The target is a histidine-containing phosphotransfer protein from malvids.

Target sequence: MDSRSLREQIAVMRQSFFDEEILDAQFIQLEELTDKDEPNFVEDVVTMYFRESTDNLIPTIEEHMKSIPIDIAKLDRVMHKLKGSSASIGANKVRNEINNTMVLLEGGNVEGAKAAFEQVRKEHETLKAKLETYFQQLRQAGPVDPATPSK

Starting binder sequence: MLRRLSRERFEKLVEQLEKLDDDELSEDEMELLEKIMKGIARKIRKIDVDSRDFRIEAFLQAFGGWGVDPDSNERLLDMFKDVVEDYIDDPDDD

Predicted structure:
Amino acid sequence: MDSRSLREQIAVMRQSFFDEEILDAQFIQLEELTDKDEPNFVEDVVTMYFRESTDNLIPTIEEHMKSIPIDIAKLDRVMHKLKGSSASIGANKVRNEINNTMVLLEGGNVEGAKAAFEQVRKEHETLKAKLETYFQQLRQAGPVDPATPSK
Amino acid sequence: MLRRLSRERFEKLVEQLEKLDDDELSEDEMELLEKIMKGIARKIRKIDVDSRDFRIEAFLQAFGGWGVDPDSNERLLDMFKDVVEDYIDDPDDD
Repeated sequence: MDSRSLREQIAVMRQSFFDEEILDAQFIQLEELTDKDEPNFVEDVVTMYFRESTDNLIPTIEEHMKSIPIDIAKLDRVMHKLKGSSASIGANKVRNEINNTMVLLEGGNVEGAKAAFEQVRKEHETLKAKLETYFQQLRQAGPVDPATPSK
Repeated sequence: MLRRLSRERFEKLVEQLEKLDDDELSEDEMELLEKIMKGIARKIRKIDVDSRDFRIEAFLQAFGGWGVDPDSNERLLDMFKDVVEDYIDDPDDD
């Protein structure tokens, strides 16, 4: 298998994330933190993000949105955590839908906020699937070979 | 003068965090933030500038841009102080 052709396909996939605005420039900043002593830095951070968001933050938000009476202050705090971590990896669409949800909650529109949070879940699942594929292909391409550097 | 400015902002941040409930972040959230903080600190240590105060200010600005609410957790503040001390103040950590 020609790893240079695979790396070109990976680069096209990565560019599509920005063209579709699924990721923003913060992801580039995250990539710039990669070090030869930390070659998997981006994948490690993204993995930590999806573990926390999938296993804790999103389920917590879903549970509290079903509560009667709804605890808007608690939801706001957890939504803020998810927004911050989403911003940290450049998850542009996820962050935007979190903002939409928070605005609706703060305005007292609980039913609108529930609908907006469904968009958060959709964009979150889309991003997770796309980045899993991206990192799987990066692992298949292997480390950058000095004899065949990425161009 | 830059040293005083950076220190004053840092002390304000400490004061604000001391007023908050310190159980807002999970261990996994702290681990994620610590990894990012260390990545930023590592990059800033490589900047060819002979000023500790400049590096601290650059770290504060870069970290503030990562969407972390520094008012949210005393443990985050402690981790921030440790990363600054270990990675910005100690040039041998690379």

Every structure and binding effect described here is computed, not measured.

## Ala62 and Phe63

Problem: Would changing the binder's alanine 62 to serine and phenylalanine 63 to leucine disrupt binding?

Solution: No, it is predicted to enhance binding. The starting binder has no reliable modelled position on the target, and this variant does. Neither new loop residue touches the target consistently, so contacts don't explain the gain. The variant becomes the parent sequence.

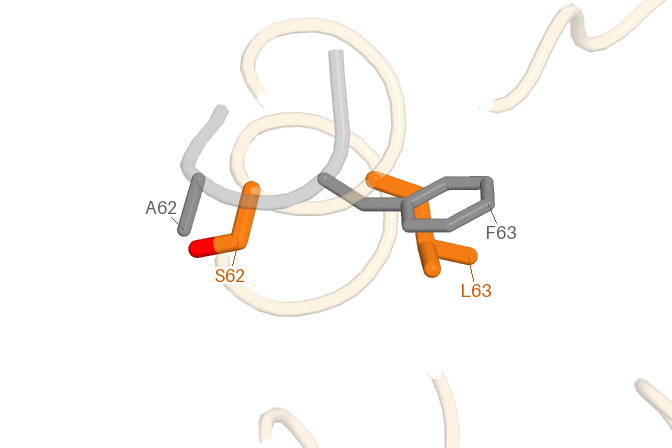
Alanine 62 to serine and phenylalanine 63 to leucine, with old side chains gray, new ones orange, and no target residues (otherwise blue) near enough to draw. Only one of the repeated predictions is pictured each time, with dashes for its possible hydrogen bonds; the description keeps to bonds found in a majority of the models.

## Asp48 and Val68

Problem: How would binding shift if the binder took on aspartate 48 to proline and valine 68 to proline?

Solution: It would probably strengthen. Neither loop position held a steady contact before, and now Pro68 just grazes target His80. Elsewhere, binder Asp21 gains contacts with target Arg77 and Lys81, and binder Asp23 pairs with target Lys74, while contacts with target Gln29, Leu30 and Glu32 are lost. Proline restricts the backbone, so stiffer loops may favor this new seating. Both changes are kept.

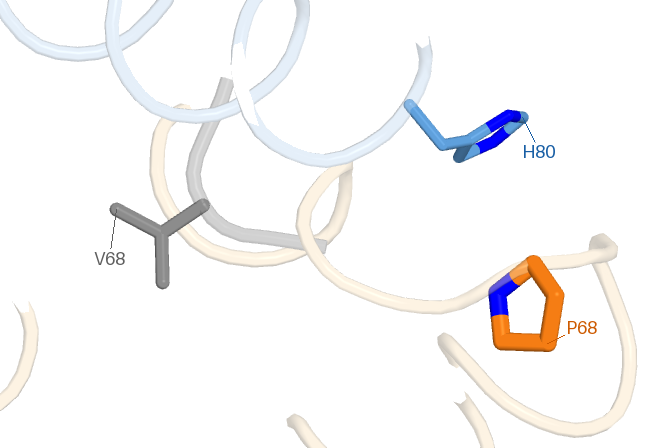
Valine 68 to proline beside target His80, with the old binder laid onto the new pose.

## Glu29 and Gly67

Problem: How would glutamate 29 to serine and glycine 67 to proline change the interaction?

Solution: It is predicted to weaken it. Binder Glu29 sits uncomfortably near the like-charged target Glu52, but also packs against it and forms a salt bridge with target Lys81. Serine offers only a hydrogen bond to Glu52, and Pro67 loses glycine's faint touch on target His80. Lost packing or a constrained loop could be responsible. The parent sequence stays.

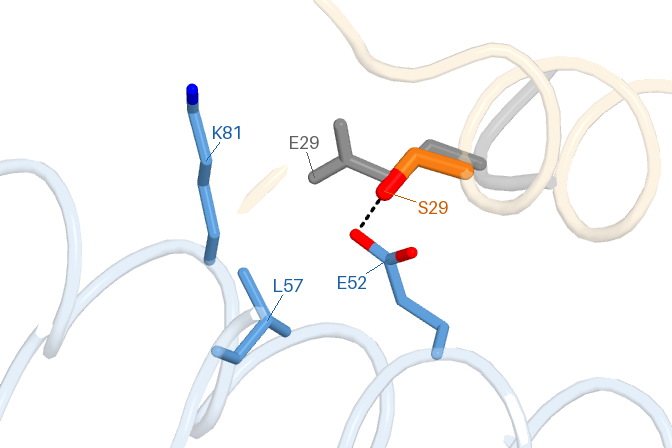
Glutamate 29 to serine near target Glu52, Leu57 and Lys81.

## Ser26 and Leu63

Problem: Would serine 26 to glycine and leucine 63 to asparagine disrupt binding?

Solution: Yes, predicted binding weakens. Glycine cannot make binder Ser26's hydrogen bond to target Glu52. Asn63 does more than leucine did, packing against target Ala87 and Ser88 and hydrogen bonding to the latter's backbone, but binder Glu31 loses its salt bridge to target Arg51. The gains apparently don't cover the losses, and neither change is kept.

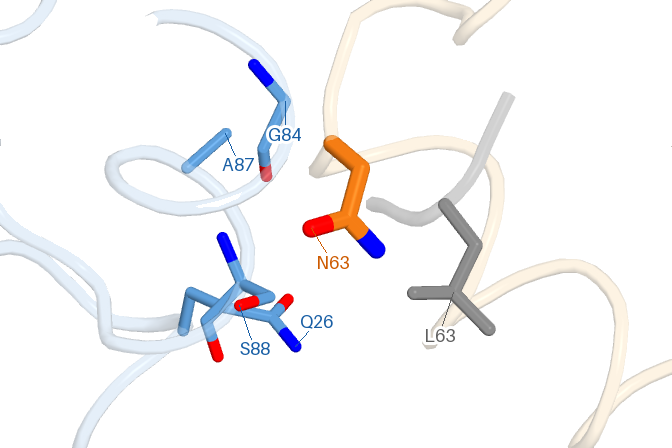
Leucine 63 to asparagine near target Ala87 and Ser88, with the old binder laid onto the new pose.

## Glu31 and Leu63

Problem: How would binding shift with glutamate 31 to arginine and leucine 63 to alanine?

Solution: It would likely weaken. Binder Glu31 pairs with target Arg51, whereas arginine brings a like charge and only brushes target Met48. Binder Asp28 also stops packing against Arg51. Ala63 grazes target Ser88 much as leucine did, so the charge reversal is the more visible suspect. The parent sequence stands.

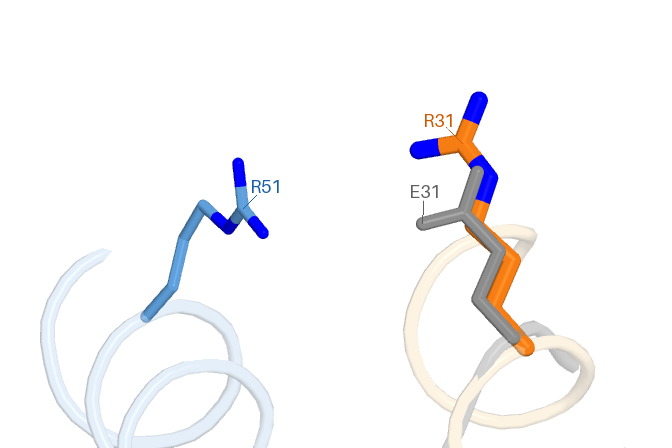
Glutamate 31 to arginine beside target Arg51.

## Lys35 and Gly39

Problem: How would lysine 35 to methionine and glycine 39 to leucine change the interaction?

Solution: It is predicted to weaken it greatly, leaving no dependable pose. Binder Lys35 does double duty: its carbon chain lies against target Phe41 and Met48, and its charged tip pairs with target Glu38 and Asp44. Methionine lacks that charge. Binder Gly39 lies close to target Leu33 and Phe41, where leucine may not fit. Both changes are dropped.

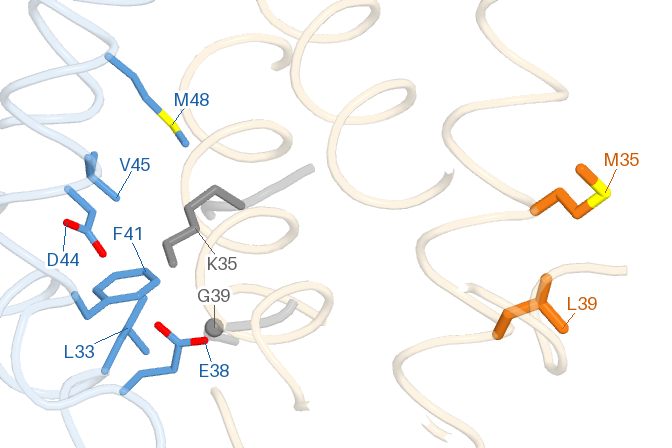
Lysine 35 to methionine and glycine 39 to leucine near target Leu33, Glu38, Phe41 and Asp44, with the variant laid onto the parent's pose.

## Lys35 and Pro68

Problem: Would lysine 35 to aspartate and proline 68 to phenylalanine disrupt binding?

Solution: Yes, severely, according to the prediction, which no longer places the binder with confidence. Aspartate would face the acidic target Glu38 and Asp44, probably turning attraction into repulsion. Phenylalanine also adds bulk and removes proline's rigidity near target His80. The parent sequence is retained.

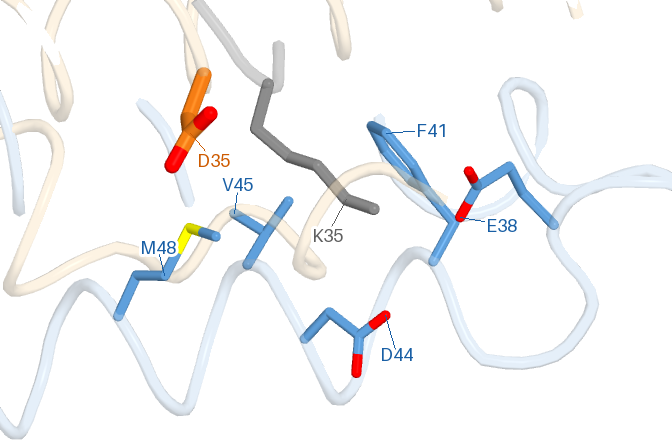
Lysine 35 to aspartate near target Glu38, Phe41, Asp44 and Met48, with the variant laid onto the parent's pose.

## Glu31 and Lys46

Problem: How would binding shift if the binder took on glutamate 31 to threonine and lysine 46 to glycine?

Solution: It would likely weaken sharply, and the pose becomes uncertain. Neither replacement can form the old salt bridges, from binder Glu31 to target Arg51 and from binder Lys46 to target Asp35. Glycine may also loosen the binder's second helix, which carries much of the interface. Neither change carries forward.

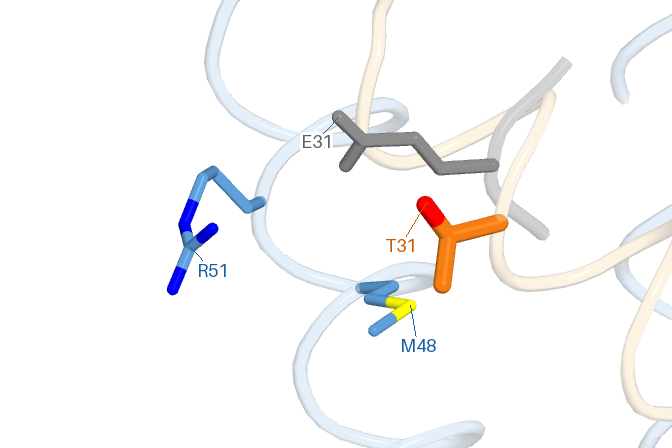
Glutamate 31 to threonine near target Met48 and Arg51.

## Lys43 and Phe59

Problem: How would lysine 43 to glutamate and phenylalanine 59 to valine change the interaction?

Solution: It is expected to weaken it greatly, with no trustworthy pose remaining. Both original binder residues rest on target Leu33, and Lys43 also hydrogen bonds to the backbone of target Glu32. Glutamate brings negative charge to an acidic stretch, and valine is probably too short to replace the ring. The parent sequence stays.

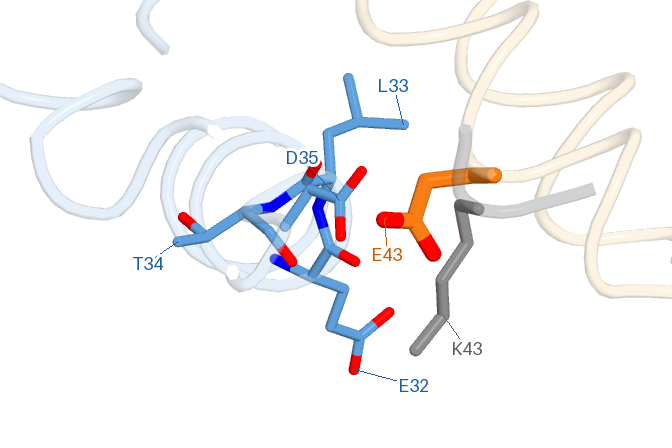
Lysine 43 to glutamate near target Glu32, Leu33 and Asp35.

## Arg42 and Ser62

Problem: Would arginine 42 to alanine and serine 62 to isoleucine disrupt binding?

Solution: Yes, predicted binding falls steeply and the binder has no settled position. In the parent sequence, Arg42 pairs with target Asp35 and lies against target Glu38, while Ser62 packs against and hydrogen bonds to target Gln26. Nonpolar side chains can supply neither the charge nor the hydrogen bond, and either loss could matter. Both changes are discarded.

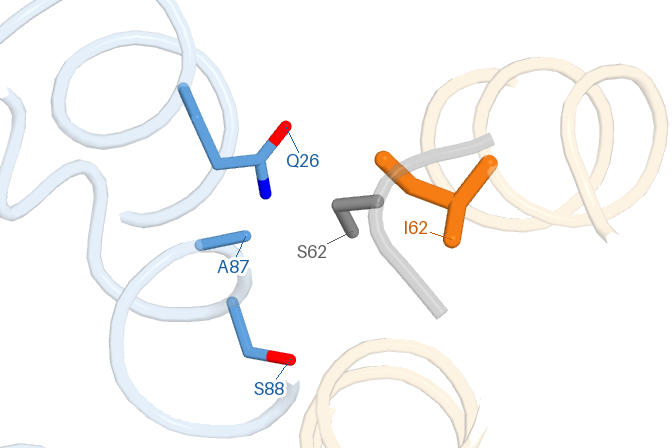
Serine 62 to isoleucine near target Gln26, Ala87 and Ser88, with the variant laid onto the parent's pose.

## Glu29 and Gly67 again

Problem: How would binding shift with glutamate 29 to leucine and glycine 67 to serine?

Solution: It would probably strengthen. Binder Leu29 gives up the salt bridge to target Lys81 but keeps the packing on target Glu52, without the repulsion. The earlier Ser29 variant also removed the charge and fared worse, so side-chain bulk may matter, although position 67 differs too. Ser67 grazes target His80 as glycine did.

Nearby, binder Asp21 takes over pairing with Lys81, and binder Pro68 settles against His80. Binder Glu31 loses its bridge to target Arg51, suggesting that this bridge is dispensable. The variant becomes the parent sequence.

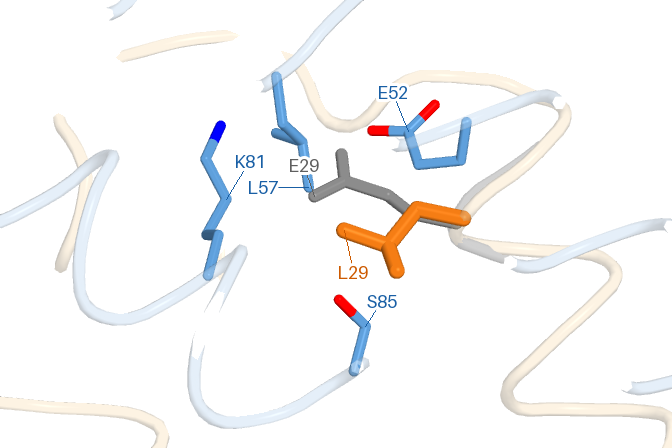
Glutamate 29 to leucine near target Glu52, Leu57, Lys81 and Ser85.

## Phe59 and Trp66

Problem: How would phenylalanine 59 to tyrosine and tryptophan 66 to phenylalanine change the interaction?

Solution: It is predicted to strengthen it. Binder Tyr59 keeps the ring's packing on target Gln29 and Leu33 and adds a hydrogen bond to target Glu32, a plausible source of the gain. Binder Phe66 covers target Lys81, Gly84 and Ser85 as tryptophan did. Both changes are kept, even though binder Arg42 loses its salt bridge to target Asp35.

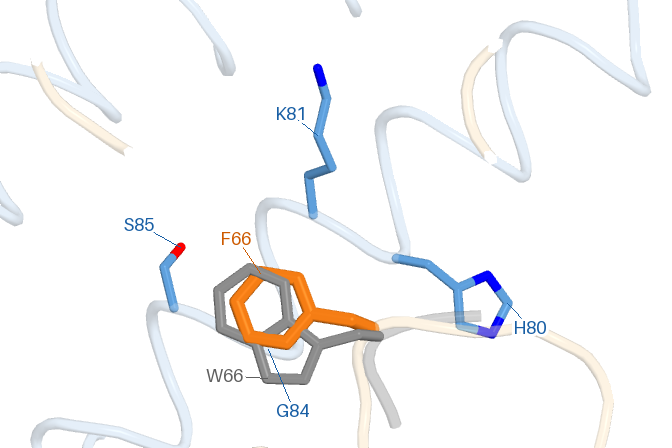
Tryptophan 66 to phenylalanine near target His80, Lys81, Gly84 and Ser85.

## Arg4 and Leu32

Problem: Would arginine 4 to serine and leucine 32 to phenylalanine disrupt binding?

Solution: No, predicted binding looks undisturbed. Binder position 4 has no lasting target contact in either form. Binder Leu32 sits against target Val45, Met48 and Tyr49, and phenylalanine reaches further, to target Ser85, Ser88 and Ile89. The patch seems to accept a larger hydrophobic group without rewarding it, so the parent sequence stays.

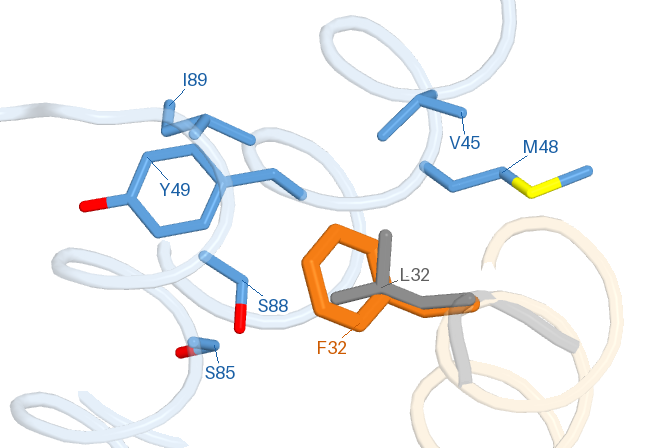
Leucine 32 to phenylalanine among target Val45, Met48, Tyr49, Ser85, Ser88 and Ile89.

## Asp23 and Lys35

Problem: How would binding shift if the binder took on aspartate 23 to lysine and lysine 35 to isoleucine?

Solution: It would likely weaken a great deal. Binder Lys23 forfeits aspartate's salt bridge to target Lys74 and merely skims target Thr60 and Lys81. Binder Ile35 still packs on target Phe41 and Met48 but cannot pair with Glu38 and Asp44. Every variant replacing Lys35 fares much worse, which points to its charge, though each includes a second change. This one is set aside too.

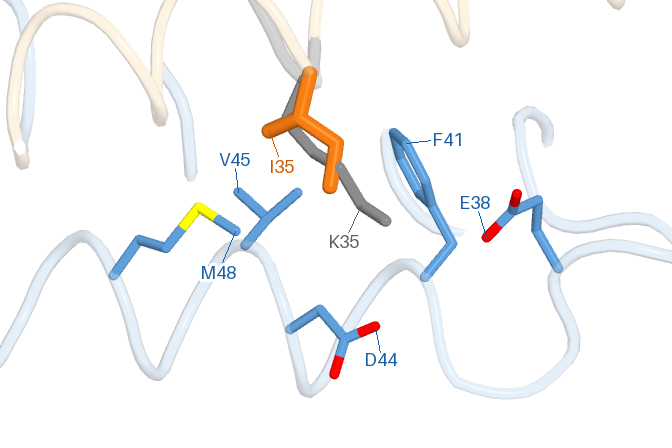
Lysine 35 to isoleucine near target Glu38, Phe41, Asp44 and Met48.

## Asp21 and Leu32

Problem: How would aspartate 21 to alanine and leucine 32 to asparagine change the interaction?

Solution: It is expected to weaken it. Binder Ala21 still touches target Lys81 and gains a backbone hydrogen bond to target Arg77, but the salt bridge to Lys81 is gone. Binder Asn32 hydrogen bonds to the backbone of target Val45 yet loses contact with target Tyr49, and a polar amide probably suits this greasy patch poorly. New contacts elsewhere don't rescue the variant, and it is dropped.

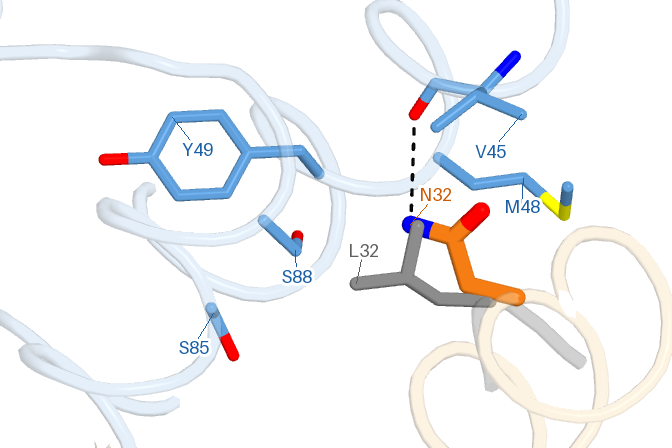
Leucine 32 to asparagine near target Val45, Met48 and Tyr49.

## Phe66 and Pro68

Problem: Would phenylalanine 66 to leucine and proline 68 to leucine disrupt binding?

Solution: Yes, the prediction is far weaker binding. Binder Phe66 spreads across target Lys81, Gly84 and Ser85, while leucine only brushes Gly84. A flat ring probably fits better over a surface where glycine leaves the backbone exposed. Binder Leu68 still packs on target His80 but may loosen the loop. Binder Tyr59 also loses its hydrogen bond to target Glu32, and binder Ser62 its packing on target Gln26. Neither change is kept.

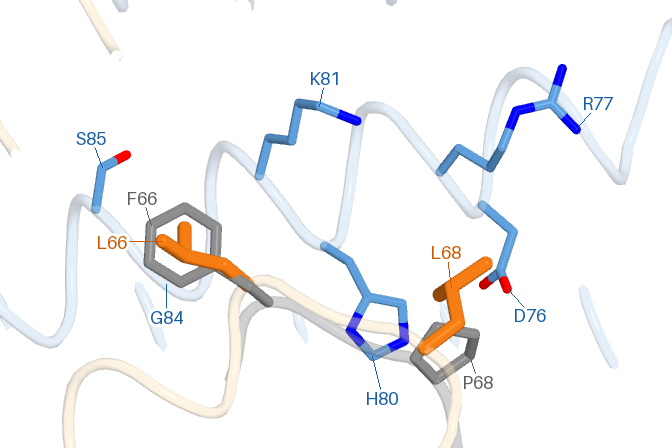
Phenylalanine 66 to leucine and proline 68 to leucine near target His80, Lys81, Gly84 and Ser85.

## What the target wants

The best design carries Leu29, Pro48, Tyr59, Ser62, Leu63, Phe66, Ser67 and Pro68 in place of the starting residues. It has a confidently modelled interface and is predicted to bind far better than the starting binder.

Final binder sequence: MLRRLSRERFEKLVEQLEKLDDDELSEDLMELLEKIMKGIARKIRKIPVDSRDFRIEAYLQSLGGFSPDPDSNERLLDMFKDVVEDYIDDPDDD

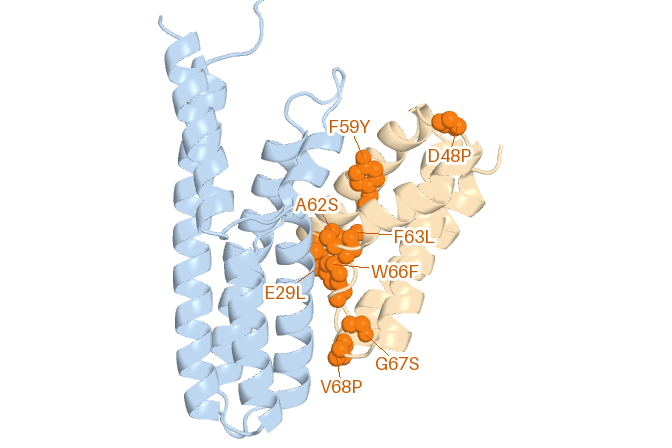
The final complex, with the target pale blue, the binder pale orange and side chains that differ from the start as orange spheres.

Because the changes come in pairs, the role of any single position is an inference. The predictions favor a hydrophobic center on the binder's second helix: leucine or phenylalanine at 32 against target Val45, Met48 and Tyr49, and leucine at 29 against target Glu52 and Lys81. They also favor aromatic rings, with binder Tyr59 over target Leu33 and reaching Glu32, and binder Phe66 over target Gly84 and Ser85.

Around these, they favor complementary charge. Binder Lys35, Lys43 and Lys46 face the target's acidic stretch from Glu32 to Asp44, while binder Asp21 and Asp23 meet target Lys81 and Lys74. Small polar side chains suit binder positions 26 and 62, where serines hydrogen bond to target Glu52 and Gln26, and proline suits position 68 beside target His80.

The predictions disfavor variants that remove or reverse those charges, put a polar residue at binder position 32, add bulk at 39, or trade the rings at 59 and 66 for smaller aliphatic side chains.